The target is the extracellular endo-alpha-(1->5)-L-arabinanase C-terminal domain-containing protein from Flavobacteriaceae, possibly just one domain of it: MKKFTFVCIFLGFASQAFAQLDEKQLAGSWNYIVETEQGPMTGILNFVSTEDGLSGKVTSDDGQSWVMDALEIIENNSLNFVITPQGETFKTNLIFKGKTFTGTSGPSYAPYKVSGVKARIIK

The starting design was a 70-residue helical minibinder: SDEKEEILILFFLVYKDLSKLARRGNEKANEILKRFREAMRKLEKNPNATIEDAYEIYREYLKELEKVLQ

Co-folded model of the target and the binder:
């Protein structure tokens, strides 16, 4: 019987730095959860890779959407971007491992924990 | 390793669906979500937990989710 060390996705995945993110790996849809004071909020991240670079959009399941500003792939499988829900700046940092990510998003005084998984293509 | 990633994704998807229902005011989904968080935390703290233990929790809470979606 194999032992299994489970790291709860809501406390953060253990991330390991190995390769820089590839735009092809990011392209497509990712499910997200943001842990807020009012409970978890859910939605989709969409990334599009073009000849002009990477672009992205955040869509909430409540029906709001925001274009990612200052979208930048950085070392250690990390991604930075900014969104401005209701005019407030949310700095976002995501760390990817395979088909999952963890990170933070929100105002600097109260960043929320974020997690996500690659969306399935089927159906 | 692939099994570990798969079960984390499956837990995430159940958690996401329960969270949507709870946010829309489904009190039963909110209760199930609290129990699911506790079950996941107990699994994390158990150094002897197996991948089979994780899949059993997934199946239990998938069934709970299906009940509230009816």
């Amino acid at each position: 019987m194999k032992k299994f060390t489970f790291v709860c996705i809501f406390l953060g995945f253990a991330s390991q730095a190995f390769a820089q993110l590839d735009e092809k790996q990011l392209a497509g849809s990712w499910n997200y959860i943001v842990e807020t004071e009012q409970g978890p909020m859910t939605g989709i991240l969409n990334f599009v890779s073009t000849e002009d670079g990477l672009s992205g959009k955040v869509t909430s399941d409540d029906g709001q959407s925001w274009v990612m500003d200052a979208l930048e792939i950085i070392e250690n499988n990390s991604l930075n971007f900014v969104i401005t829900p209701q005019g407030e700046t949310f700095k976002t940092n995501l760390i990817f491992k395979g088909k999952t990510f963890t990170g933070t998003s929100g105002p600097s005084y109260a960043p929320y924990k974020v997690s996500g998984v690659k969306a399935r293509i089927i159906k | 390793s692939d099994e570990k990633e798969e079960i984390l994704i499956l837990f995430f998807l159940v958690y996401k669906d329960l969270s949507k229902l709870a946010r829309r005011g489904n009190e039963k989904a909110n209760e199930i979500l609290k129990r699911f968080r506790e079950a996941m935390r107990k699994l994390e703290k158990n150094p002897n937990a197996t991948i089979e233990d994780a899949y059993e929790i997934y199946r239990e809470y998938l069934k709970e989710l299906e009940k509230v979606l009816q």

The site lay mainly on the target's strands, around N31, Y32, I33, E35, P40 to T42 and S115 to V117, with loop residues such as D61 and K99 at its edges. All structures here were computed, and every verdict on binding is a prediction drawn from a modelled interface rather than a measurement.

At the start, the binder's first helix ran across this surface, presenting F12, Y15, K16, S19, K20 and R23. From the second helix, R37 formed a salt bridge with target E35. Several other binder residues met the target's greasy N-terminal stretch, including F4, F6 and F10.

## Mutant 1: L8A, F12V, R23N

With L8A, F12V and R23N, the design scored far below the start and had no dependable pose. Binder L8 had rested on target F6, F12 had covered a broad patch including target I33 and V117, and R23 had paired with target D62. Shrinking the aromatic ring to valine may have left a gap, but all three side chains got smaller at once.

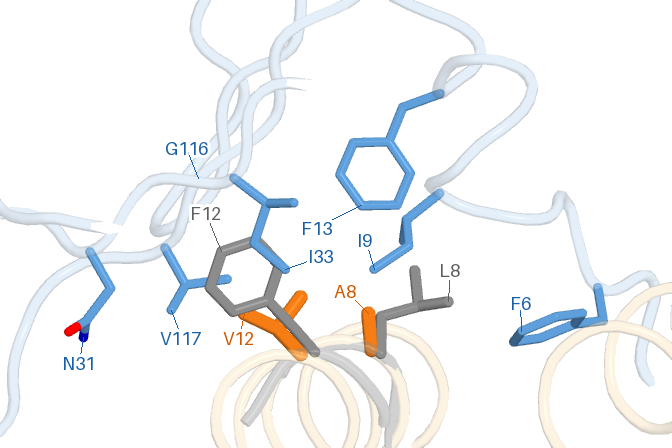
Binder F12V and L8A near target F6, N31, I33 and V117, with old side chains gray, new ones orange and target residues blue. Each close-up shows one of several predicted models, with close polar atoms joined by dashes; the discussion ignores those that don't recur across predictions.

## Mutant 2: L8A, S19I, M40L

The combination of L8A, S19I and M40L scored above the start and became the current lead. Binder S19 had touched only target P40, whereas isoleucine also reached I33 and T42, plausibly filling a nonpolar space too large for serine. Binder A8 traded target F6 for F10, and L40 stayed on F10. The pose shifted, and binder Y15 and R37 lost their polar bonds to target E35. No single mutation could claim the gain.

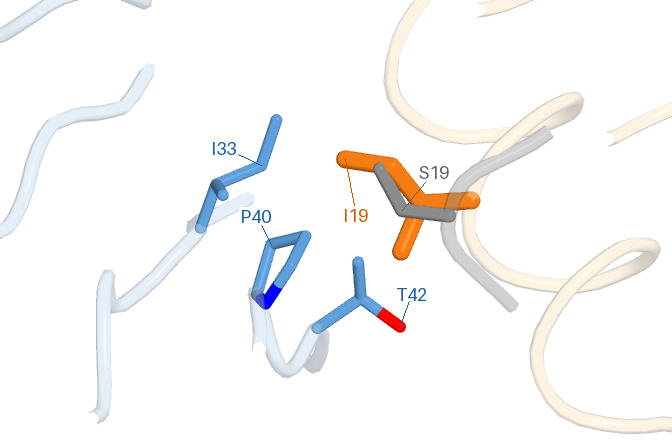
Binder S19I beside target I33, P40 and T42.

## Mutant 3: I19M, R37V, L40I

Introducing I19M, R37V and L40I gave a design that scored far below the current lead. No reliable placement emerged. In the lead, binder I19 sat against target I33, P40 and T42, while R37 and L40 lay on target F6 and F10, respectively. Valine and isoleucine branch close to the backbone and may have suited the second helix poorly, though this mutant could not separate the causes.

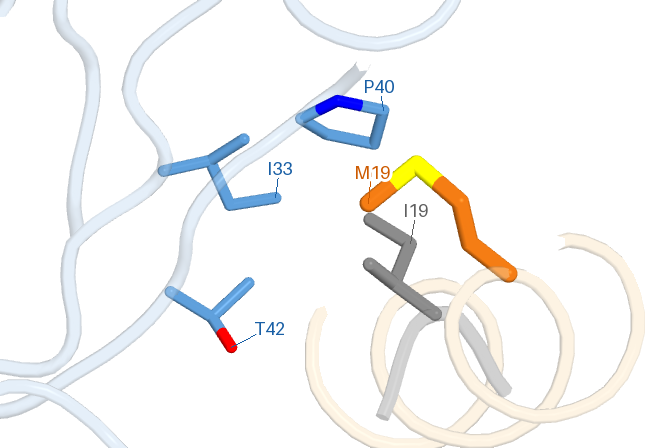
Binder I19M with target I33, P40 and T42.

## Mutant 4: E5R

On its own, E5R scored below the current lead. Binder E5, early in the first helix, had only grazed target K97, G98 and K99. Arginine put a positive charge close to K97, so repulsion is a reasonable explanation. Binder Y15 regained its hydrogen bond to target E35, but K16 lost contact with target G43.

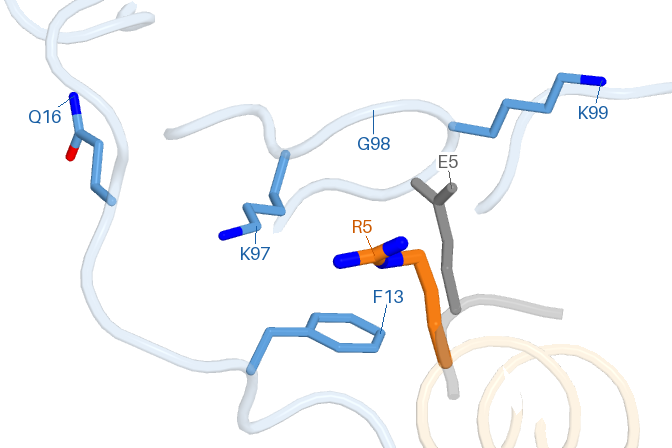
Binder E5R near target K97, G98 and K99.

## Mutant 5: Y15H, K45S

Y15H and K45S together scored above the current lead, and both were carried forward. Binder Y15 had spread over target F6, F10 and I33; the smaller histidine kept only I33. Position 45, in the second helix, made no lasting contact before or after. The pose moved and binder R37 recovered its salt bridge with target E35. Perhaps the smaller ring let the binder settle differently, although K45S may also have contributed.

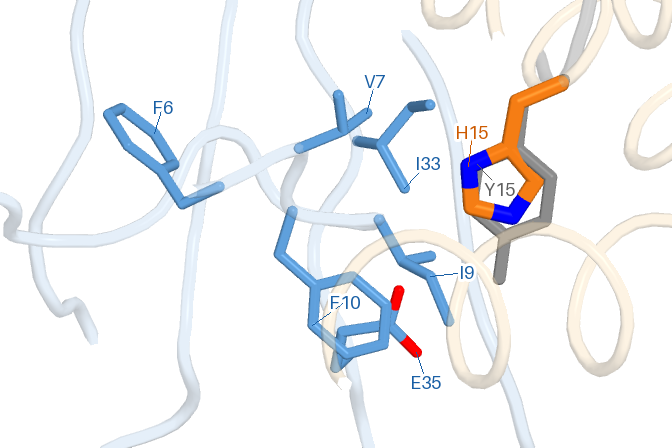
Binder Y15H among target F6, F10, I33 and E35.

## Mutant 6: K16R

The single mutation K16R scored above the current lead and took its place. Like lysine, arginine hydrogen-bonded to target N31 and lay against N31, I33 and T42. The pose shifted, and binder K20 lost contact with target D61. Arginine's broad, flat tip may fit this partly polar surface better, but the contacts alone did not explain the gain.

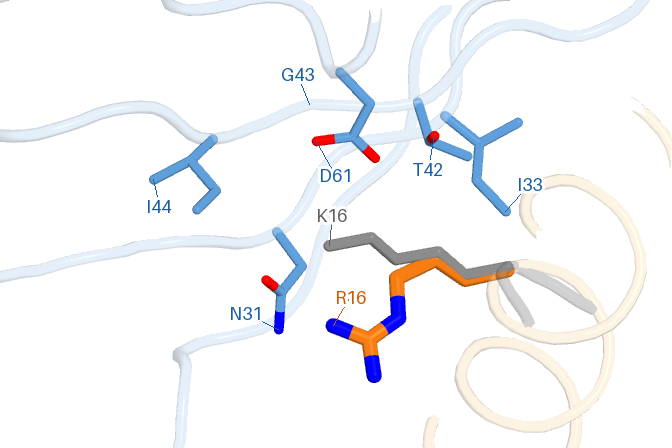
Binder K16R beside target N31, I33 and T42.

## Mutant 7: E5Y, F12E

Pairing E5Y with F12E produced a mutant that scored far below the current lead, with no trustworthy pose. Binder E5 had hydrogen-bonded to the backbone of target K99, and F12 had covered target N31 to I33 and S115 to V117. Burying a charged glutamate on that uncharged patch would be costly, which makes F12E a likely, though unproven, cause.

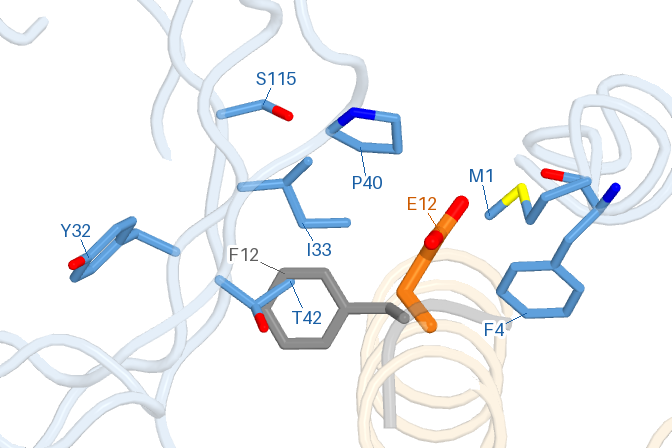
Binder F12E with target Y32, I33 and S115.

## Mutant 8: R16M, R37Q

The mutant carrying R16M and R37Q scored far below the current lead. Binder M16 still lay on target N31, I33 and T42 but lacked arginine's hydrogen bond to N31. Binder Q37 kept neither the salt bridge to target E35 nor the contact with P40. In the shifted pose, new contacts with target F6 and F10 apparently could not make up for two lost polar links.

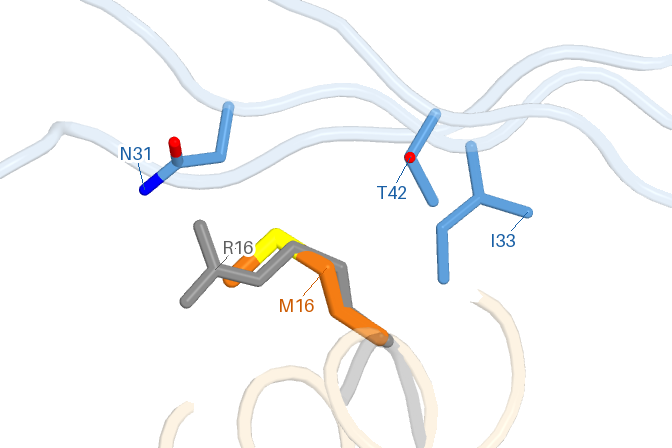
Binder R16M against target N31, I33 and T42.

## Mutant 9: E5I, L13I

E5I plus L13I scored far below the current lead, and the binder could not be placed with confidence. Isoleucine's side chain cannot make the hydrogen bond that binder E5 had made to the backbone of target K99. Binder L13 had merely brushed target V117, so any harm from L13I may have come through the helix itself, which generally accommodates leucine more easily.

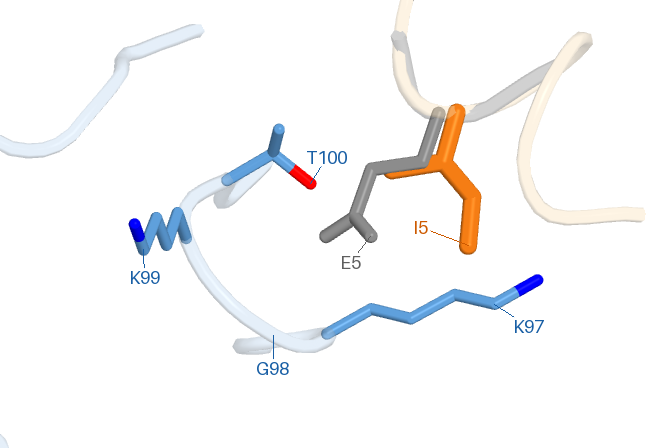
Binder E5I near target K97, G98, K99 and T100.

## Mutant 10: K20F, R37V

With K20F and R37V, the design scored far below the current lead. The pose shifted, and binder position 20 exchanged target T42 for D61, an acidic residue poorly matched to phenylalanine. Binder V37 gave up target E35 and P40 and only skimmed F4 and T5. Both mutations removed a positive charge near an acidic part of the target, and either could have mattered.

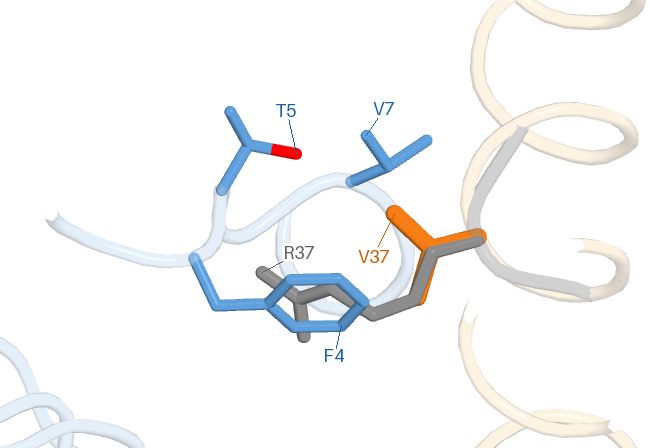
Binder R37V with target F4, T5 and V7.

## Mutant 11: F12L, R37N

The F12L and R37N mutant scored far below the current lead and yielded no credible pose. Leucine is hydrophobic but lacks the flat face that binder F12 laid across target N31 to I33 and S115 to V117. Asparagine, short and neutral, could not reproduce the salt bridge from binder R37 to target E35. Their effects could not be told apart.

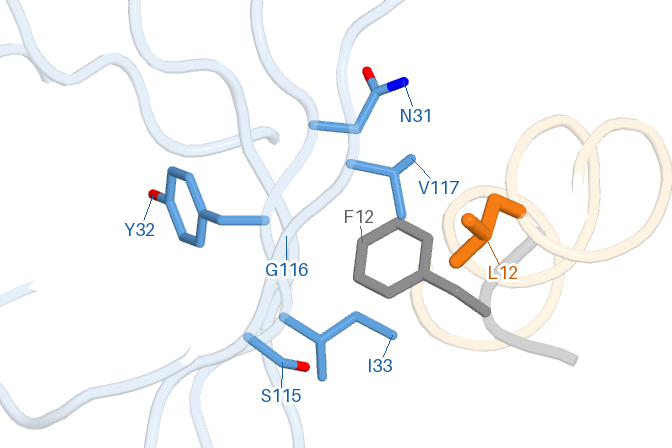
Binder F12L over target N31 to I33 and S115 to V117.

## Mutant 12: L13H, R16K

Combining L13H with R16K gave a design that scored below the current lead. Binder H13, like leucine, hardly reached target V117. In a shifted pose, binder K16 kept arginine's contacts and added a hydrogen bond to the backbone of target G43. The drop agreed with the earlier preference for arginine over lysine, though L13H may have shared in it.

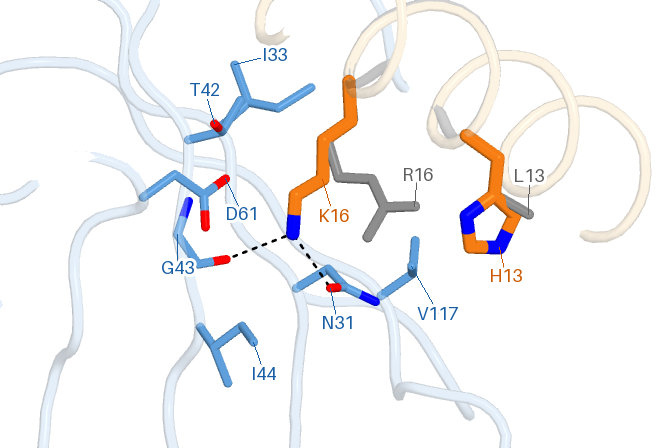
Binder R16K and L13H near target N31, T42, G43 and V117.

## Mutant 13: I19M

Tested alone, I19M scored far below the current lead. Binder I19 had nestled against target I33, P40 and T42, and with methionine no convincing pose remained. Both side chains are hydrophobic, so the spot seems to favor isoleucine's compact, branched shape over a long, flexible chain. This mutation may also have been enough to account for mutant 3.

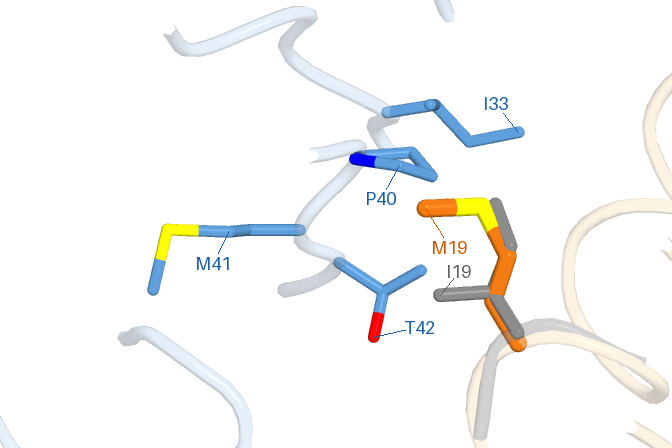
Binder I19M beside target I33, P40, M41 and T42.

## Mutant 14: F12W, I19F

F12W with I19F scored far below the current lead. Binder W12 retained phenylalanine's target partners and added a hydrogen bond to S115, while F19 kept target I33 and P40 but swapped T42 for E35. The binder adopted a different pose, suggesting that one or both larger rings did not fit the earlier arrangement.

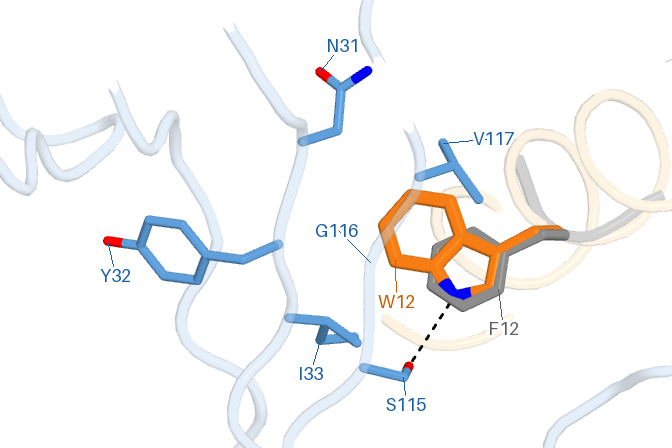
Binder F12W over target N31 to I33 and S115 to V117.

## Mutant 15: E5S, F12L

Bringing together E5S and F12L left a design that scored far below the current lead, its placement uncertain. Serine may have been too short to replace binder E5 at the backbone of target K99. Leucine again displaced the ring that had covered target I33 and V117, and a second poor result with a different partner mutation strengthened the suspicion against F12L.

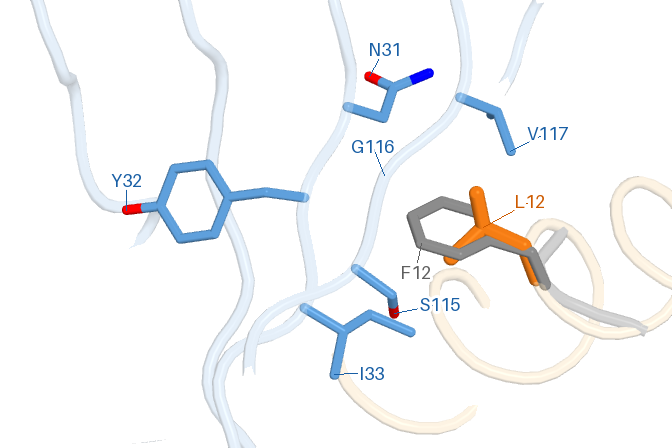
Binder F12L with target N31, I33, G116 and V117.

## Mutant 16: F12Y, R23E

The pair F12Y and R23E scored far below the current lead. No pose was well supported. Tyrosine added a hydroxyl that may have found no room on the target patch covered by binder F12. Binder R23 had rested on target M41, and glutamate there might have been repelled by the nearby target D62.

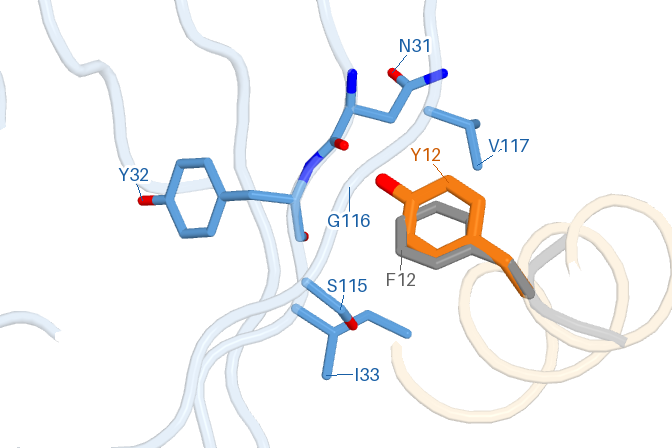
Binder F12Y against target N31, Y32, I33 and S115.

## Mutant 17: F11L, R23N

With F11L and R23N, the mutant scored above the current lead and succeeded it. Binder position 11 had no consistent target contact as either residue. As the pose shifted, binder N23 replaced arginine's contact with target M41 by a hydrogen bond to the backbone of P40. A short amide may secure this end of the helix well, but F11L could have helped indirectly. R23N had also appeared in mutant 1, so a poor combination need not rule out each of its members.

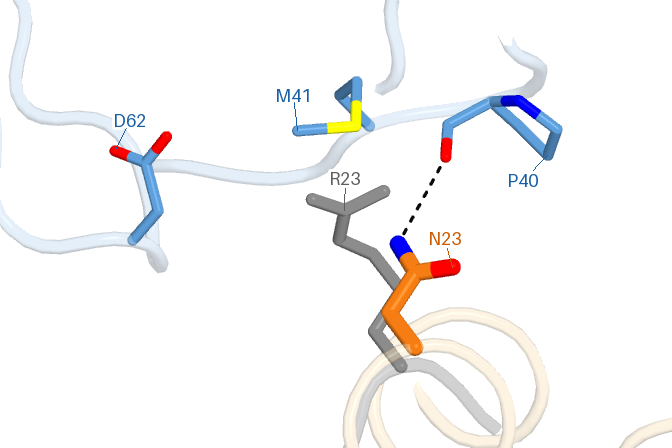
Binder R23N near target P40, M41 and D62.

## Mutant 18: R16Y

R16Y scored about level with the current lead, so arginine was kept. Binder Y16 lost the hydrogen bond to target N31, gained one to the backbone of G43, and extended its contacts to Y32 and G43. Binder I19 also reached target M41, and R24 paired with target D61. These changes seem to have balanced out, suggesting that position 16 did not require a positive charge.

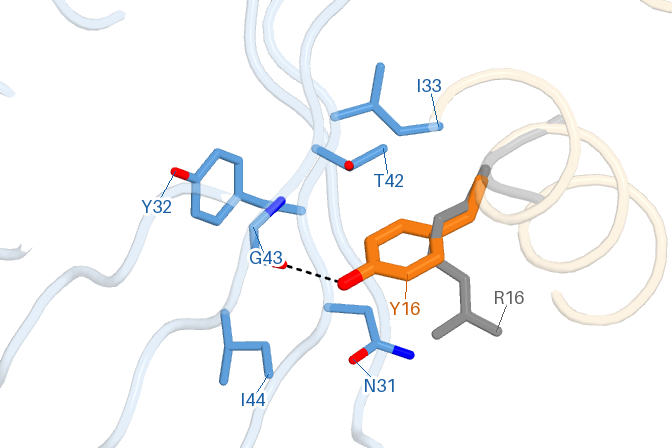
Binder R16Y beside target N31, Y32, I33, T42 and G43.

## What this target wants from a binder

The best design was mutant 17, which carried L8A, F11L, Y15H, K16R, S19I, R23N, M40L and K45S. It scored far above the start in predicted binding, with a confidently modelled interface.

Its sequence was: SDEKEEIAILLFLVHRDLIKLANRGNEKANEILKRFREALRKLESNPNATIEDAYEIYREYLKELEKVLQ

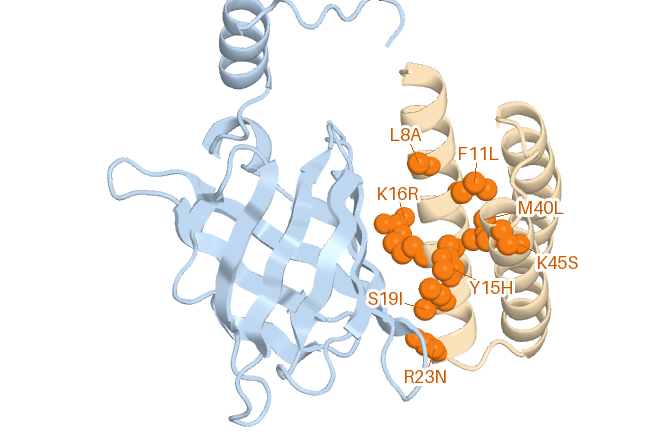
The final complex, with the target pale blue, the binder pale orange and side chains that differ from the start as orange spheres.

The predictions favor a helix lying across the target's strands, with binder F12 on target N31 to I33 and S115 to V117, and binder I19 against target I33, P40 and T42. Between them, binder position 16 suits a large side chain that can both pack and hydrogen-bond, such as arginine or tyrosine. Binder H15 on target I33 and N23 at the backbone of target P40 belong to the favored design, though each arrived with a second mutation.

Around this core, the models favor keeping binder E5 by the lysine-rich target loop, I9 on target T100 and V117, K20 near target D61, and R37 paired with target E35.

They argue most directly against methionine at binder position 19 and arginine at position 5. Every replacement of F12 or R37 also scored far below its lead, although always alongside other mutations. On this target, the predictions favor well-fitted shapes and matched charges over simply adding bulk or contacts.